Designing a minibinder against a Saccharopolyspora protease inhibitor

The binder covers a surface of this Saccharopolyspora protease inhibitor made up of a long loop, the end of a neighbouring strand and a short helix. The binder has 63 residues and begins by meeting the target through its third and fourth helices. All structures and binding effects here are predicted by computation, with none measured in a laboratory.

Target sequence: MTATRLIGHIASAALLTTAAALVPLAAGAATMPEVAASSLNLTVTGQPGTAQFRSAVLTCEPTGGTHPNAPAACENLTGVNGDFQELTKEPAPAMCTLDLKQVTLRATGTWRGKPVNFEREFANVCVAKSHTGEVFSF

Starting binder: NKILEKLKKEFFKKYPEAEKLFYKWMKEIGSPKFYYYSLAYFLNELLHKYPKKVAEEFIKIVN

Predicted starting complex, target first:
């Protein structure tokens, strides 16, 4: 429709040009996402000399980020009011192999406005996941 | 159980407090069927209470 300038009696031409403008406005929906009450950068880092590094952004209230299972992760953290020391205190039962492939779990950011700076090493990723539920399961 | 006998002879004599920790974890796991997998949790506890070399010594004994 916009390619044909010769016929200007279509009021829908404003719709098509407006639709194109709306598409940039929709693409410009880098406008403000709702501010989450909690926002965390989560990382799992392997030992030096390995290529193991994984990261996720987790937001809660509202739930979001790049975390593959953010609803469950937020539920786990809500259960301990964002206290990573309490989260990692005792493992849930899991069948982990016995290997020493240490990983370091790190969380930085805020939980309901309170700063979070957590770091802890575990014997392997299976043990780390058993201590953290879904929070570091990415 | 061959692994437990070896641990008593070679590891728990050196680290008697680790033996208490080991039986605590074995009790909490509750099933001898999953005995080998409970060692991974115990390994993790060793990393928090002892130098890394002690955890490596444990691995050598049970493998």
């Amino acid at each position: 429709m916009t390619a044909t300038r010769l016929i200007g009696h279509i009021a829908s031409a404003a719709l098509l040009t407006t639709a194109a403008a709306l598409v940039p406005l929709a693409a410009g929906a880098a406008t403000m996402p709702e501010v989450a009450a909690s926002s965390l950068n989560l990382t799992v880092t392997g030992q030096p000399g390995t290529a193991q590094f994984r990261s996720a952004v987790l937001t809660c209230e509202p739930t979001g980020g790049t975390h593959p299972n953010a609803p469950a992760a937020c539920e786990n953290l809500t259960g301990v009011n964002g206290d990573f020391q309490e989260l990692t205190k005792e493992p849930a039962p899991a069948m982990c192999t016995l290997d020493l492939k240490q990983v370091t779990l790190r969380a930085t950011g805020t939980w309901r406005g309170k700063p979070v700076n957590f770091e802890r090493e575990f014997a392997n990723v299976c043990v780390a996941k058993s201590h953290t539920g879904e929070v570091f399961s990415f | 159980n061959k692994i437990l006998e070896k641990l008593k002879k070679e590891f728990f004599k050196k680290y008697p407090e680790a033996e208490k920790l080991f039986y605590k974890w074995m009790k909490e796991i509750g099933s001898p069927k999953f005995y080998y997998y409970s060692l991974a949790y115990f390994l993790n506890e060793l990393l928090h209470k002892y130098p890394k070399k002690v955890a490596e010594e444990f691995i050598k004994i049970v493998n």

Each variant is made from the best design so far and compared with it. All changes are in the binder.

1. What does K52N do to complex formation with the target? Complex formation is predicted to be disfavoured. In helix 4, K52 lies against the target's L100 and Q102 and hydrogen-bonds to Q102. The variant has no reliable placement, perhaps because asparagine is too short to reach these partners. K52 stays.

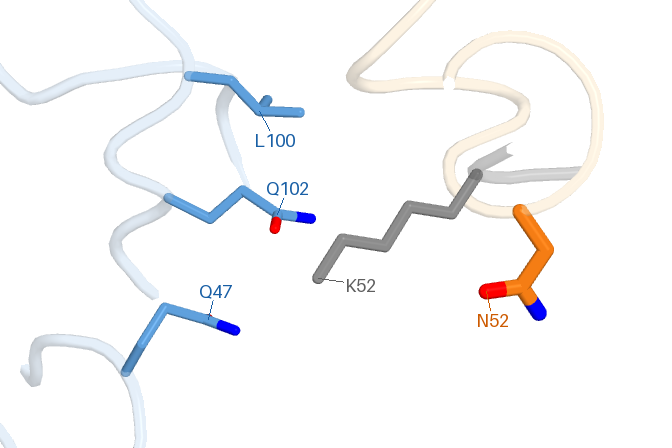
K52N overlaid on the earlier pose near target Q47, L100 and Q102, with the old side chain gray, the new one orange and target residues blue. The close-ups each come from a single predicted structure, whose polar contacts are dashed; some don't hold up in repeat predictions, and the text doesn't count them.

2. Is L43P expected to increase affinity for the target? No, a decrease is expected. L43 rests on the target's L98 and A123, whereas the proline variant cannot be docked with confidence. Proline lacks a backbone amide hydrogen and probably distorts helix 3, so the change is dropped.

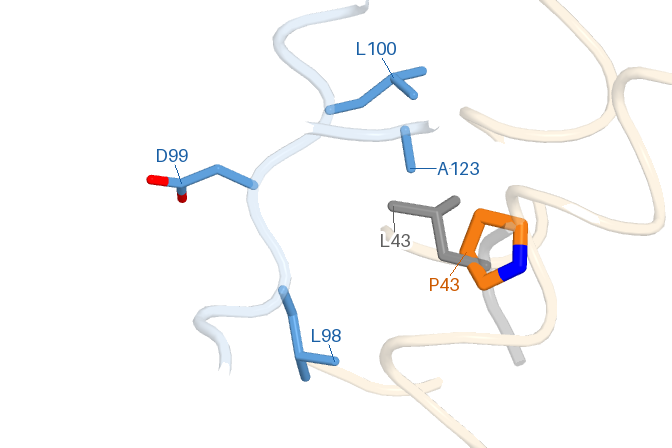
L43P near target L98, L100 and A123.

3. Do N44F and L47M together give the target a stronger partner? No, a weaker one is predicted, with an uncertain pose. In helix 3, N44 touches the target's F122 and V127 and hydrogen-bonds to the A123 backbone, while L47 meets L100, Q102 and A123. Phenylalanine cannot make that side-chain bond, but either change could be responsible. Neither is kept.

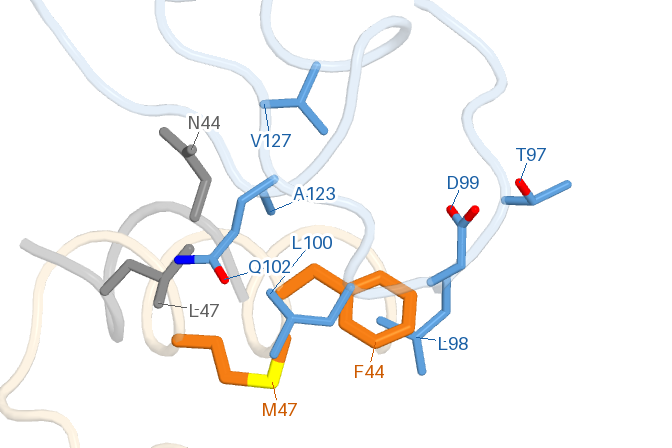
N44F and L47M overlaid on the earlier pose near target L100, Q102, A123 and V127.

4. Is the variant with E28K and H48Q better, worse or the same for binding? Better, by prediction, and both changes carry forward. In helix 2, E28 has no lasting contact, but K28 forms a salt bridge with the target's E90. In helix 3, Q48 only grazes target E121, whose backbone H48 hydrogen-bonds. The new charge pair is a plausible cause, though neither change is tested alone.

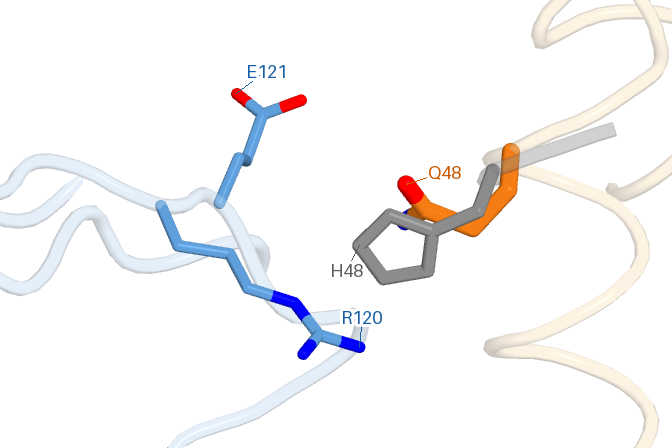
H48Q near target R120 and E121.

5. Does the A55F variant bind more tightly than the best design so far? No, modelled binding is much weaker. A55 in helix 4 just brushes the target's L100, and with phenylalanine no convincing complex emerges. There is probably too little room for a ring, so alanine stays.

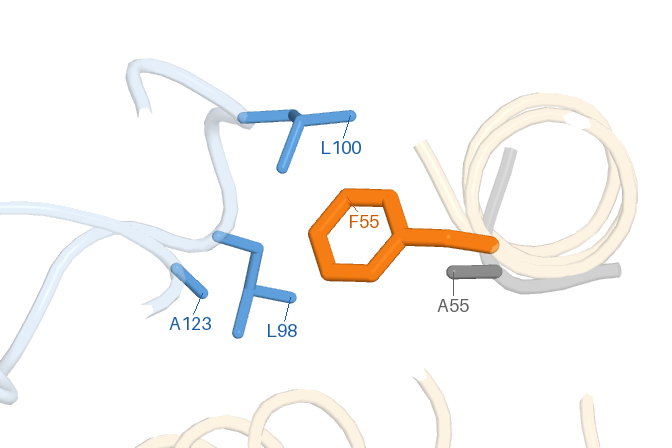
A55F near target L98, L100 and A123.

6. How does N44V affect complex formation? It is predicted to be strongly disfavoured, and the pose becomes unreliable. Valine is close to asparagine in size but cannot hydrogen-bond to the target's A123 backbone through its side chain, and its branched shape suits helices poorly. Either could explain the loss, and N44 is retained.

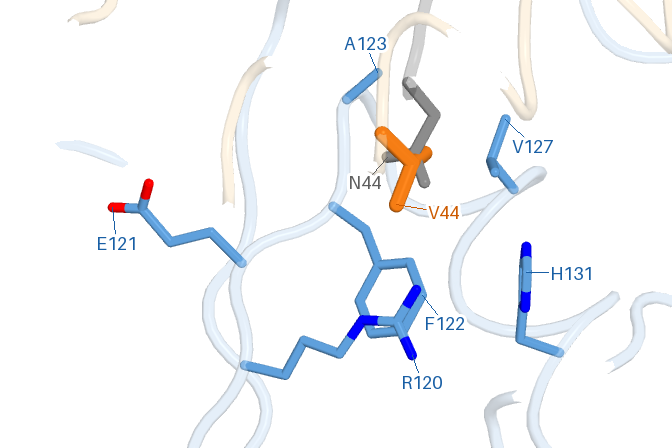
N44V near target F122, A123 and V127.

7. Is Y41F expected to raise affinity? Yes, an increase is expected, and F41 is adopted. In helix 3, Y41 contacts the target's P91, V127, S130 and H131, and hydrogen-bonds to S130 and the backbones of A92 and A94. F41 gives up those bonds and H131, nestling among P91, A94, C96, V127 and S130, while the binder's I59 gains target L98. This largely nonpolar pocket seems to suit a ring without a hydroxyl.

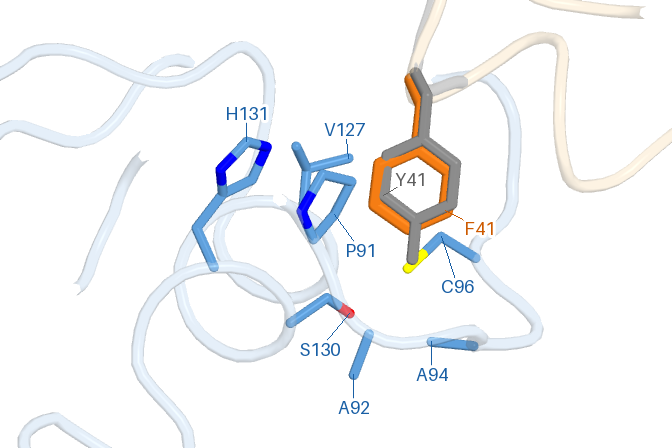
Y41F near target P91, A94, C96, V127 and S130.

8. Do Y36H and L39E make a stronger partner for the target? No, a roughly equivalent one is predicted, and neither is kept. Both sit in helix 3. H36 loses the faint contact of Y36 with the target's L98, while E39 leans on L98 as L39 does. Glutamate's nonpolar stem may be enough here.

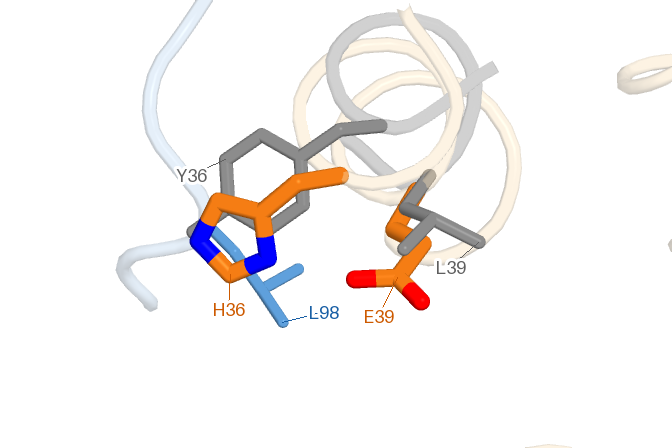
L39E and Y36H near target L98.

9. Is Y37K better, worse or the same for binding? It is computed to be better, and it carries forward. In helix 3, Y37 lies on the target's M95, whereas K37 has no persistent partner. Meanwhile the binder's F34, Y35 and Y36 gain contacts with target E90, P93 and P91, respectively. The benefit may be indirect, with loss of the ring letting this stretch settle differently.

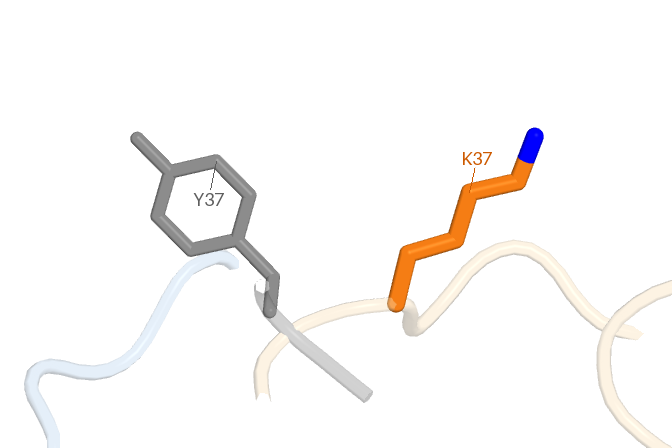
Y37K, with the old binder overlaid on the new pose and no target residue close enough to show.

10. Does the variant with Y36V and L43M bind more tightly? No, predicted binding is weaker, and both are dropped. M43 keeps leucine's contacts with the target's L98, L100 and A123, but V36 loses tyrosine's contact with P91. Binder K37 gains target M95, while F34 and Y35 lose their partners and S38 loses its hydrogen bond to the C96 backbone. A looser hold on the target loop may be the cost, though neither change is isolated.

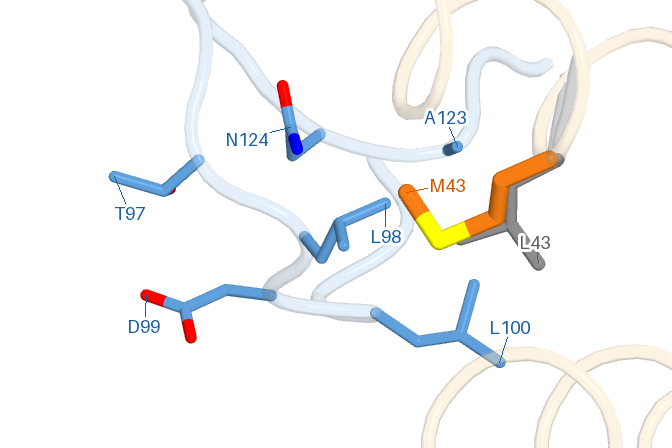
L43M near target L98, L100 and A123.

11. What do S38N, L43A and N44D together do to complex formation? They are predicted to leave it about the same, and the set is not kept. D44 retains asparagine's contacts and adds a salt bridge to the target's R120. However, N38 trades the C96 backbone bond for a light touch on A94, and A43 hardly reaches L98, losing L100 and A123. Elsewhere in the binder, K37, A40 and Q48 gain contacts while F34, Y35 and Y36 lose theirs. Gains and losses may cancel.

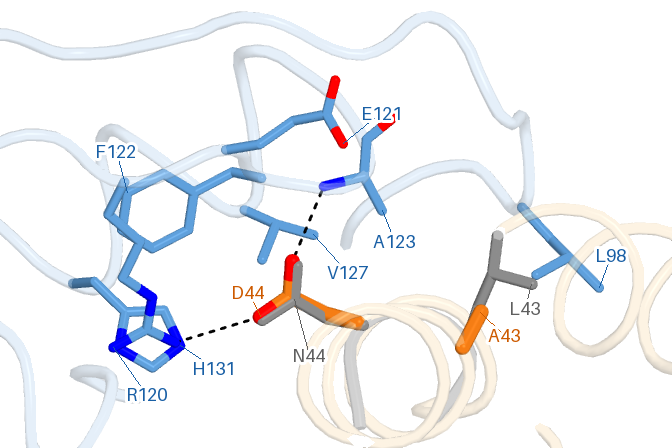
N44D and L43A near target L98, R120, A123 and V127.

12. Are M26L, F34A and N44D together expected to increase affinity? Yes, an increase is expected, and all three are adopted. Position 26 in helix 2 has no stable target contact before or after. In the binder's loop, A34 loses the contact of F34 with target E90, and Y35, Y36 and S38 also lose their partners. D44 again pairs with target R120 while keeping the A123 backbone bond. That salt bridge is the likeliest benefit, although the credit cannot be separated.

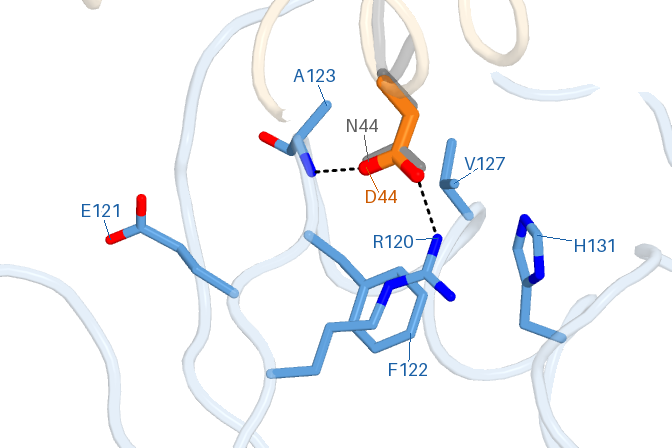
N44D near target R120, F122, A123 and V127.

13. Do F41M and K52E give the target a stronger partner? No, the prediction is a weaker one, so neither is kept. M41 still meets the target's P91, A94 and V127 but loses C96 and S130. E52 keeps lysine's contact with L100 and adds a hydrogen bond to Q102, and binder I59 and V62 gain target D99 and L98, respectively. Methionine may fill the pocket less well than a ring, though the charge reversal could also contribute.

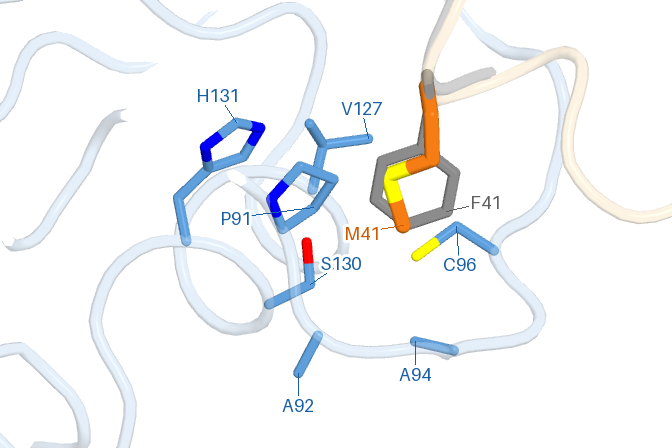
F41M near target P91, A94, C96, V127 and S130.

14. Is D44V better, worse or the same for binding? It is predicted to be far worse, with no dependable pose. Valine's side chain can supply neither the salt bridge to the target's R120 nor the bond to the A123 backbone. As with N44V, a polar group seems to be needed, and D44 stays.

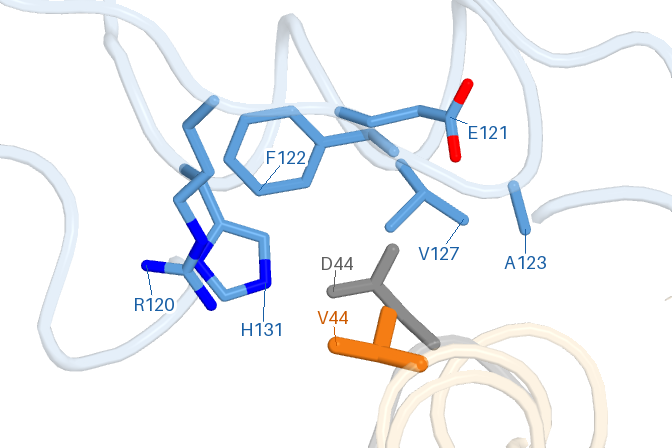
D44V near target R120, F122, A123 and V127.

15. Does the variant with D44W and I59Y bind more tightly? No, computed binding is much weaker and the placement is uncertain. Tryptophan replaces the small acid beside the target's R120, and tyrosine replaces a helix 4 side chain resting on L98 and L100. Either ring could crowd the interface, and both are discarded.

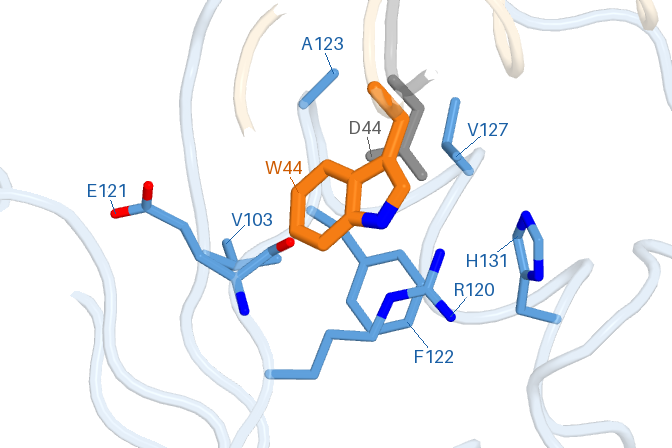
D44W overlaid on the earlier pose near target R120, F122, A123 and V127.

16. How do D44E, Q48N and N63Q affect complex formation? It is predicted to be disfavoured, and none is kept. E44 preserves contact with the target's F122, A123 and V127, including the backbone bond, but loses the R120 salt bridge. N48 loses glutamine's marginal contact with R120, and terminal residue 63 skims L98 either way. Glutamate's extra length may misplace the charge, though this change is not tested alone.

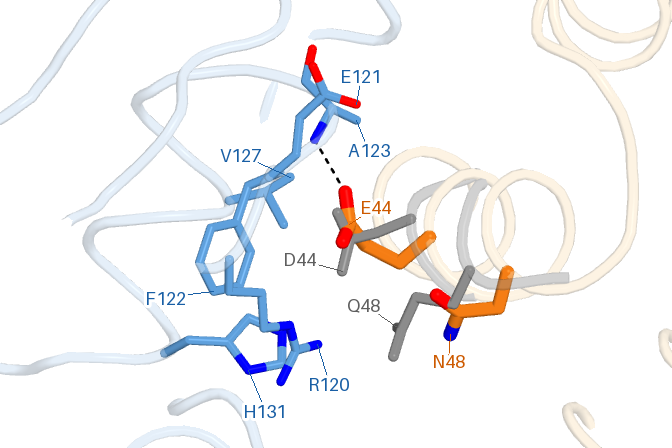
D44E and Q48N near target R120, F122, A123 and V127.

17. Are A40K and D44N expected to raise affinity? No, a large decrease is expected, with no trustworthy pose, and both are dropped. A40 in helix 3 sits against the target's C96 and L98, while N44 lacks the charge to pair with R120. Since earlier designs dock with N44, a long, charged lysine crowding alanine's site is the stronger suspect.

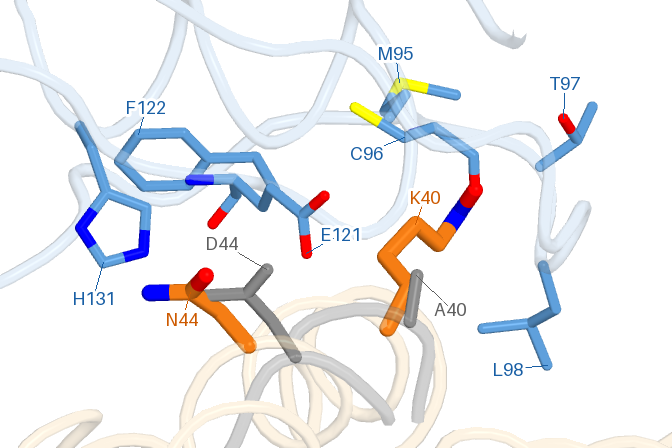
D44N and A40K near target C96, L98, E121 and F122.

The best design overall is variant 12, which carries M26L, E28K, F34A, Y37K, Y41F, N44D and H48Q. It is predicted to bind far better than the starting design, with a confidently modelled interface, although the K28 salt bridge is not among its main contacts.

Final binder: NKILEKLKKEFFKKYPEAEKLFYKWLKKIGSPKAYYKSLAFFLDELLQKYPKKVAEEFIKIVN

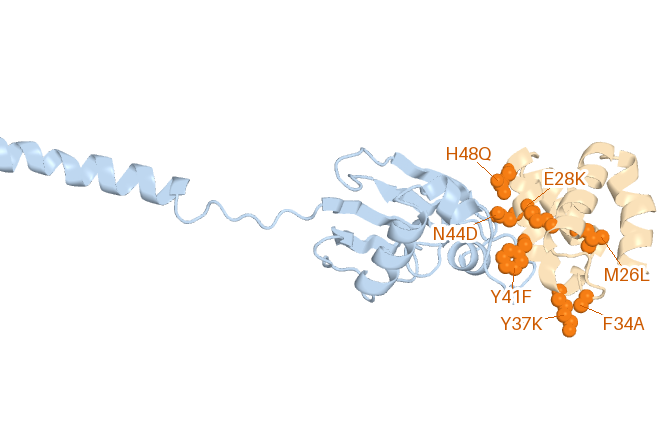
The whole final complex, with the target pale blue, the binder pale orange and side chains that differ from the start as orange spheres.

For this target, the predictions favour an interface centred on binder helix 3. Position 41 is best served by phenylalanine, among the target's P91, A94, C96, V127 and S130. Position 44 suits a short polar side chain that bonds to the A123 backbone, preferably aspartate, which also pairs with R120. The binder's L43, L47 and I59 provide nonpolar cover for the target's L98, L100 and A123, helped by the long side chain of K52 and by position 39, which appears more tolerant. Small residues are favoured at binder positions 40 and 55, and lysine over tyrosine at 37. The predictions argue against proline at 43, asparagine at 52, a ring at 55 and valine at 44, and, less certainly, against aromatic residues at 44 or lysine at 40.